Student: What is the target, and where does the binder sit?

Tutor: The target is dynein light chain. A 92-residue minibinder pairs its fourth strand with an exposed strand edge on the target, while neighbouring strands and its first helix add side-chain contacts. All structures and binding effects here are computed, not measured.

Student: The target sequence is MADKLDAPTTSSTDAGSGPREANSGPKAIIKNVDMSEEMQQESVDIASAALEKYNIEKDIAAQIKKEFDRRHGPTWHVVVGKNFGSYVTHETKHFIYFYVGSLAILIWKS

The starting binder is SEEAEEEIREAAEEFIELNRDIFEEYPELAEKLRDIVEELLNEDHSAKGSFRFEKYRFTVIIEKDEDGNAKLMIILKIEGEGRDIAFIKEAQ

Predicted complex (target, then binder):
Amino acid sequence: MADKLDAPTTSSTDAGSGPREANSGPKAIIKNVDMSEEMQQESVDIASAALEKYNIEKDIAAQIKKEFDRRHGPTWHVVVGKNFGSYVTHETKHFIYFYVGSLAILIWKS
Amino acid sequence: SEEAEEEIREAAEEFIELNRDIFEEYPELAEKLRDIVEELLNEDHSAKGSFRFEKYRFTVIIEKDEDGNAKLMIILKIEGEGRDIAFIKEAQ
């Protein structure tokens, strides 16, 4: 059975006292995910912050991995690039593949 | 494009080879995977499908862009193991 691709909707809301975060930065598009909604948003936020600080793909990946290891414990793995294939085994509920702008980001725990 | 679609079929065969232990034990899974890939390739847009057999759950996603490029993603969940396989292959 084939359906149209469901692009996950980011769950940004106008909750709270007026953050402007919803109006800025490159658009994130989630392509494949097995992850809680809260952690999905966290992945996007961490990746976006890393992109503001670093320009080299491996540095961006290293920053994202360090932050996930710090927040959630080891061991997380991150790939950042524009064109790559992958074959990974991940813990259930700990996998996300998404774009920020034209950059593909793969995050998983194993 | 027809070239990208053929690369997607080859990627599906690569996935079957990488998981030969599963697909040799249950050859009908390989045929089901091939059938779903063909079904999704026949869509004129990005699409996904899934199927289950025994402890295995497959999700297959084919993304297509306006330039004729395509991407195959396969997620294989194995019930009871707590770990899943994710496979991504791009085609042009």

What happens with the binder mutations F15W and L40F?

Tutor: Together they are predicted to impair binding. In the binder, Phe15 of helix 1 rests against target Tyr87, while Leu40 of helix 3 has no lasting target contact. Extra bulk might disturb either the interface or the fold, but the variant cannot be placed reliably.

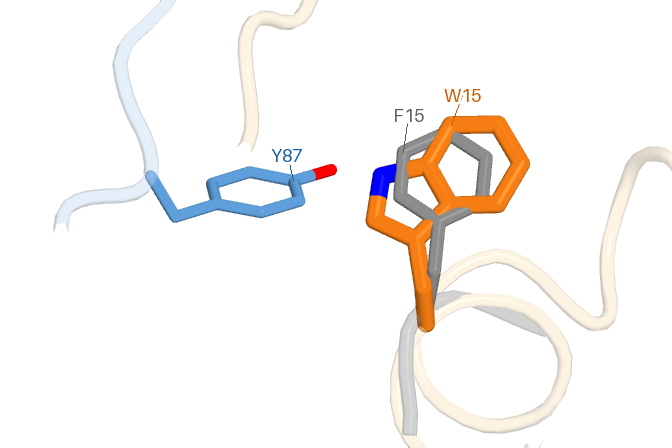
F15W near target Tyr87, overlaid on the earlier pose, with the old side chain gray, the new one orange and target residues blue. Here and below, any dashes link polar atoms that lie close in one sampled model; the description keeps to bonds found in a majority of the models.

Student: What about N19D with G49K?

Tutor: This pair is predicted to improve binding and becomes the running best. The binder shifts, and its loop residue Asp19 keeps asparagine's hydrogen bond to target Tyr87 while also lying against the ring. A carboxylate may accept that bond better. Binder position 49, in strand 1, makes no consistent contact before or after, but neither mutation can be credited alone.

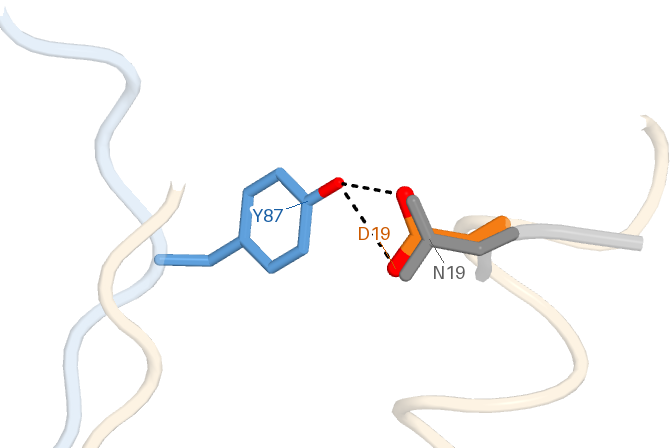
N19D beside target Tyr87.

Student: And F15H with L18F?

Tutor: That variant is predicted to bind much more weakly. Both original helix residues lean on target Tyr87. A more polar ring and a bulkier neighbour could spoil that fit, though the new contacts are uncertain.

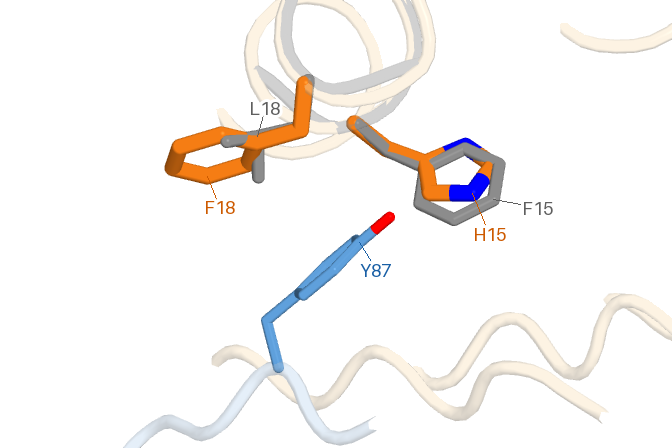
F15H and L18F near target Tyr87, overlaid on the earlier pose.

Student: How do A86I and I88T fare in strand 4?

Tutor: They are predicted to be very harmful. Binder Ala86 and Ile88 form backbone hydrogen bonds with target Val88 and Ser86, and touch target Phe95 and Tyr97, respectively. No dependable pose emerges; crowding at one position and lost hydrophobic surface at the other are plausible causes.

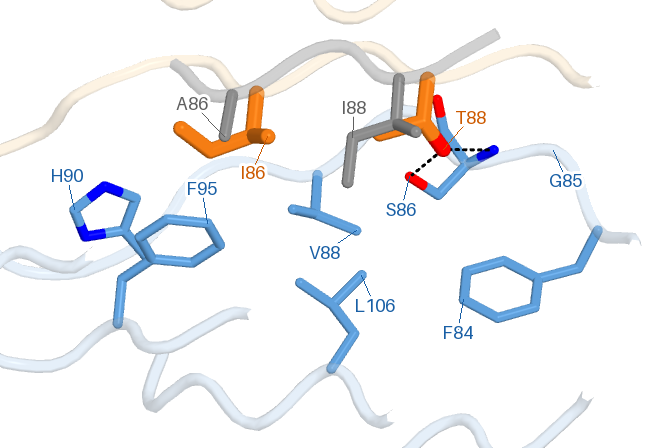
A86I and I88T among target Ser86, Val88, Phe95 and Leu106.

Student: What does E63N do?

Tutor: It is predicted to impair binding. Binder Glu63, in strand 2, forms a salt bridge with target Lys31. The shorter, neutral asparagine loses that contact, suggesting that charge and reach matter.

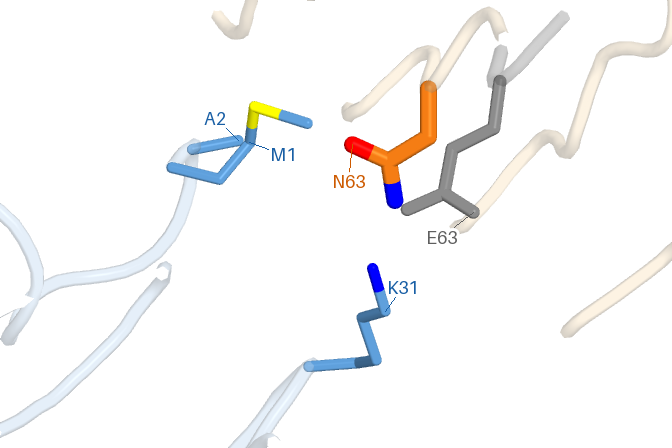
E63N with target Met1, Ala2 and Lys31.

Student: What about D84Y with A86V?

Tutor: Binding is predicted to be much weaker. Binder Asp84, in strand 4, hydrogen-bonds to target His90 and Thr92, and binder Ala86 meets target Phe95. Larger side chains may not fit there, but the variant's placement is too uncertain to tell.

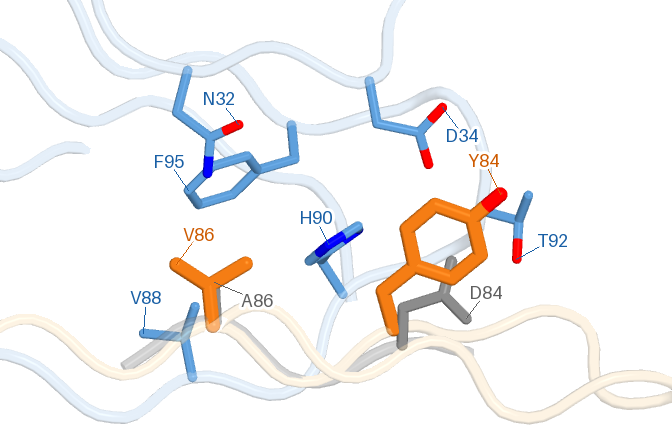
D84Y and A86V overlaid on the earlier pose, near target Asp34, His90, Thr92 and Phe95.

Student: And I88Y alone?

Tutor: It is predicted to be harmful. Binder Ile88 lies against target Tyr97, where a long, polar-tipped ring may fit poorly. Without a trustworthy pose, that remains a guess.

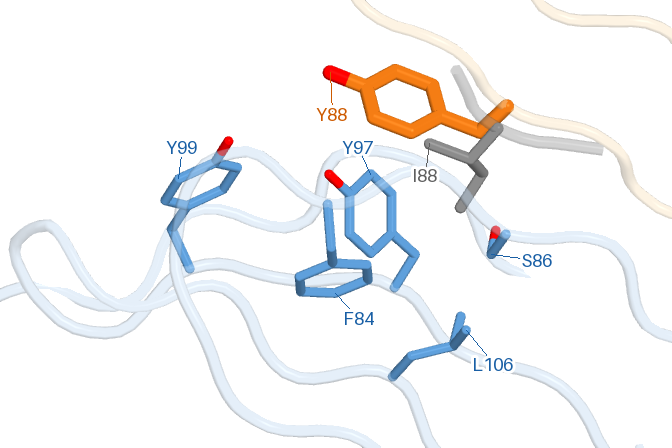
I88Y among target Ser86, Tyr97, Tyr99 and Leu106.

Student: How does F15S fare?

Tutor: This variant is predicted to bind more weakly. Serine gives up phenylalanine's contact with target Tyr87, and a new contact between binder Ile85 and target Thr89 apparently does not compensate.

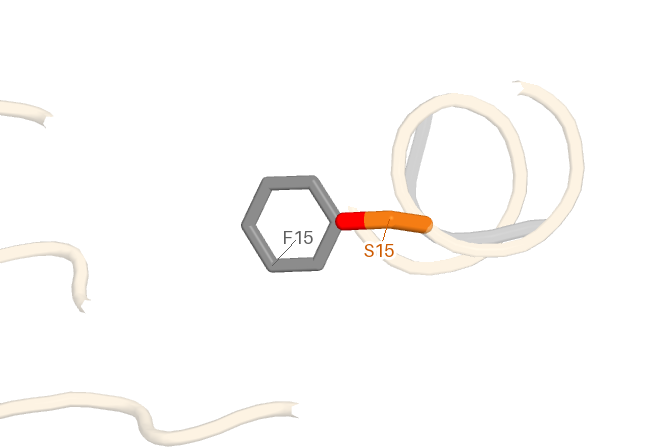
F15S, with the old binder overlaid on the new pose.

Student: What about I75M in strand 3?

Tutor: It is predicted to improve binding greatly and joins the running best. Binder Ile75 touches target Asn32; methionine keeps that contact and also reaches target Phe95. Its longer, flexible chain probably covers aromatic surface that the branched isoleucine cannot.

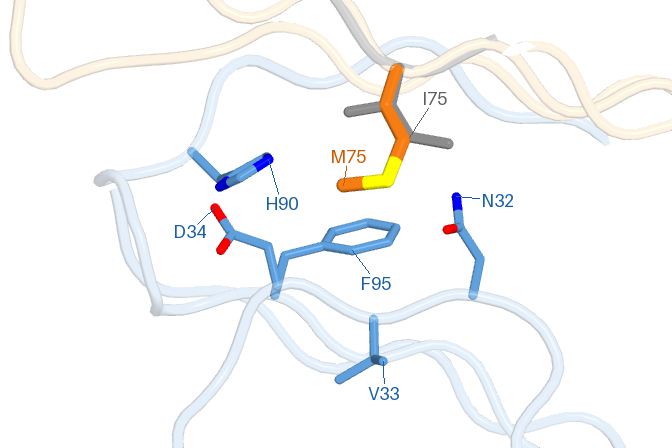
I75M near target Asn32, His90 and Phe95, with the old binder overlaid on the new pose.

Student: And A86L with F87Y?

Tutor: The pair is predicted to impair binding severely. Binder Leu86 retains alanine's contacts and adds packing against target Val88 and Leu106, while the binder's new tyrosine meets target Tyr87 as phenylalanine does. These contacts do not explain the loss.

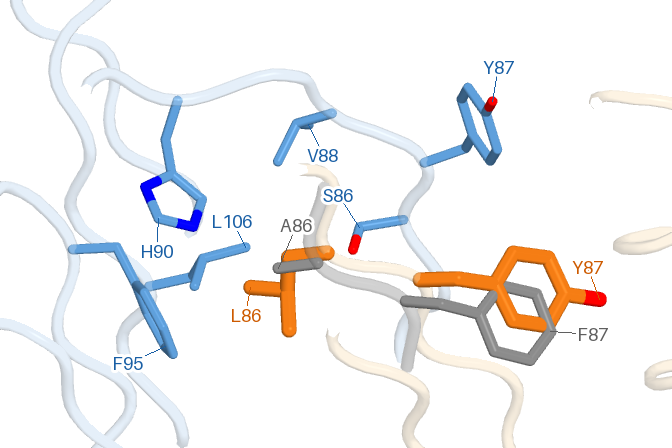
A86L and F87Y with target Tyr87, Val88, Phe95 and Leu106.

Student: What does D19I do?

Tutor: It is predicted to be very harmful. Isoleucine cannot make aspartate's hydrogen bond to target Tyr87 and only grazes that residue, so this loop position seems to need a polar partner for the tyrosine.

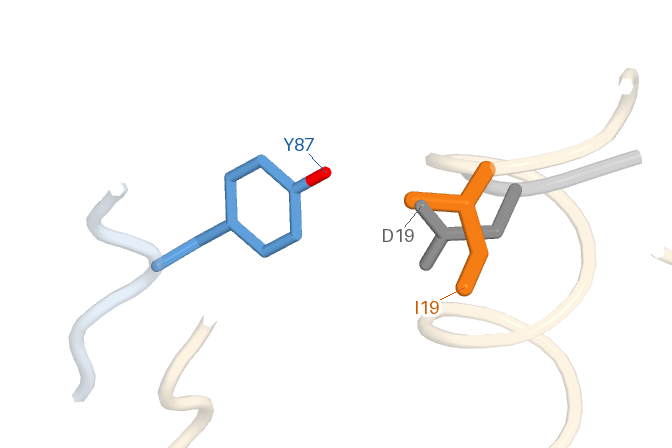
D19I beside target Tyr87.

Student: How about E63Y?

Tutor: Much weaker binding is predicted. Tyrosine still lies against target Lys31, but the salt bridge disappears and the binder shifts. Taken with E63N, this suggests that the negative charge is what counts.

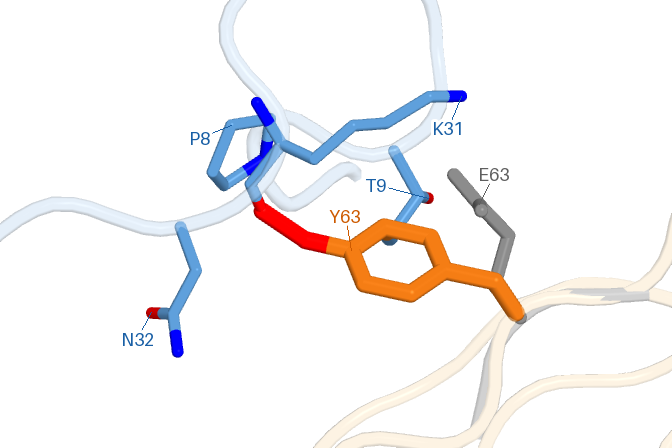
E63Y near target Pro8, Thr9, Lys31 and Asn32, with the old binder overlaid on the new pose.

Student: And D84Y by itself?

Tutor: It is predicted to impair binding sharply. Binder Asp84 sits near the like-charged target Asp34, and tyrosine removes that repulsion, but also the hydrogen bond to target Thr92. Binder Lys77 loses its salt bridge to target Asp34, binder Gly82 a bond to target Thr92, and binder Lys71 its packing against target Tyr97. The polar network apparently outweighs the repulsion.

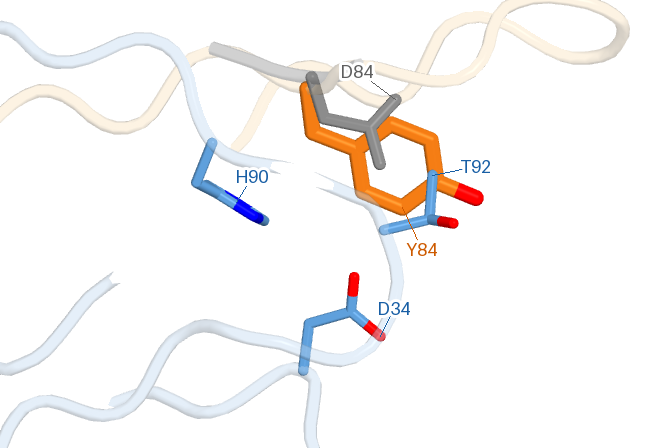
D84Y with target Asp34, His90 and Thr92.

Student: What happens with M73H and G82Y?

Tutor: This variant is predicted to bind far more weakly. Binder position 73, in strand 3, still touches target Tyr97, and the binder's loop backbone at 82 still bonds to target Thr92. The contacts offer no explanation, though losing methionine's hydrophobicity or glycine's flexibility could matter.

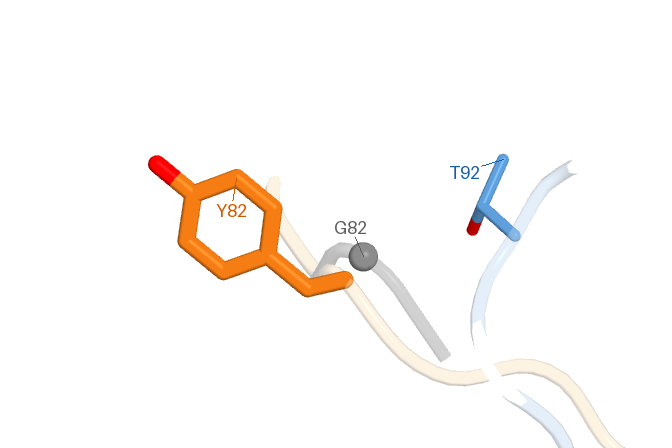
G82Y beside target Thr92.

Student: And D19N with I61V?

Tutor: They are predicted to be harmful. Binder Asn19 keeps both kinds of contact with target Tyr87, but shortening binder Ile61 in strand 2 loses target Asn32, which binder Met73 now touches. Either the missing charge or the missing methyl group might be responsible.

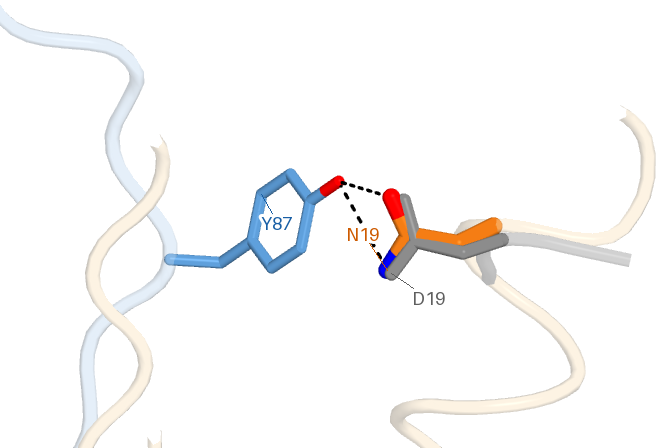
D19N beside target Tyr87.

Student: What about K71I with E90F?

Tutor: The variant is predicted to bind more tightly and becomes the running best. In strand 3, binder Ile71 only brushes target Tyr97 and Tyr99, giving up lysine's hydrogen bonds. In strand 4, binder Phe90 meets target Asn83 as glutamate does. Binder Met75 also gains contact with target His90. Having fewer charges to strip of water may help, but the mutations' contributions cannot be separated.

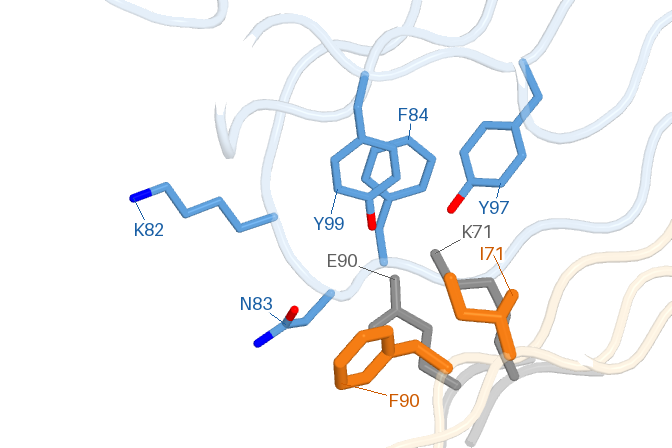
K71I and E90F near target Asn83, Phe84, Tyr97 and Tyr99.

Student: How do H45N and R83G fare?

Tutor: They are predicted to impair binding. Binder loop position 45 loses a faint contact with target Ser12, and binder Gly83 scarcely reaches target Thr89, against which arginine rests. The binder shifts, its Gly82 loses both bonds to target Thr92, and its Met75 trades target His90 for Asn32. Glycine may loosen the start of strand 4.

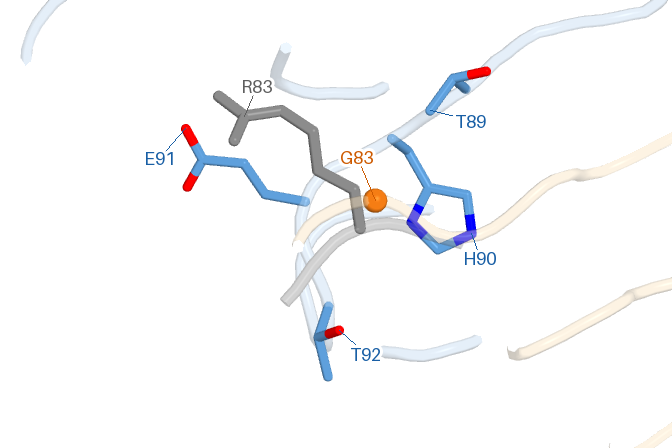
R83G with target Thr89, His90, Glu91 and Thr92.

Student: Which design is best overall?

Tutor: The one carrying N19D, G49K, K71I, I75M and E90F. It has a confidently modelled interface and is predicted to bind much more tightly than the start. Its sequence is SEEAEEEIREAAEEFIELDRDIFEEYPELAEKLRDIVEELLNEDHSAKKSFRFEKYRFTVIIEKDEDGNAILMIMLKIEGEGRDIAFIKFAQ

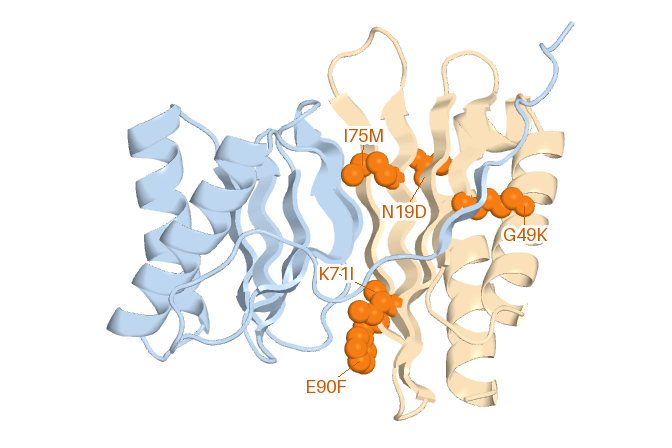
The final complex, with the target pale blue, the binder pale orange and mutated side chains as orange spheres.

Student: So what does this target want from a binder?

Tutor: The predictions favor a binder strand whose backbone pairs with target Ser86, Val88 and His90. In the final model, binder strand 1 also pairs with the target's N-terminal segment, and binder Lys49 hydrogen-bonds to target Thr10, though no variant isolates that contribution.

Around target Tyr87, they favor the binder's hydrophobic Phe15 and Leu18, plus a hydrogen-bonding side chain such as Asp19. Elsewhere on the binder, they favor flexible Met75 reaching target Phe95, acidic Glu63 facing target Lys31, and compact, polar Asp84 bonding to target Thr92.

They argue against removing the charge at binder position 63, shrinking 15 to serine, or putting isoleucine at 19 or tyrosine at 84 or 88. Keeping binder Ala86 small also looks prudent: every enlargement is predicted to be very harmful, although each comes with a second mutation.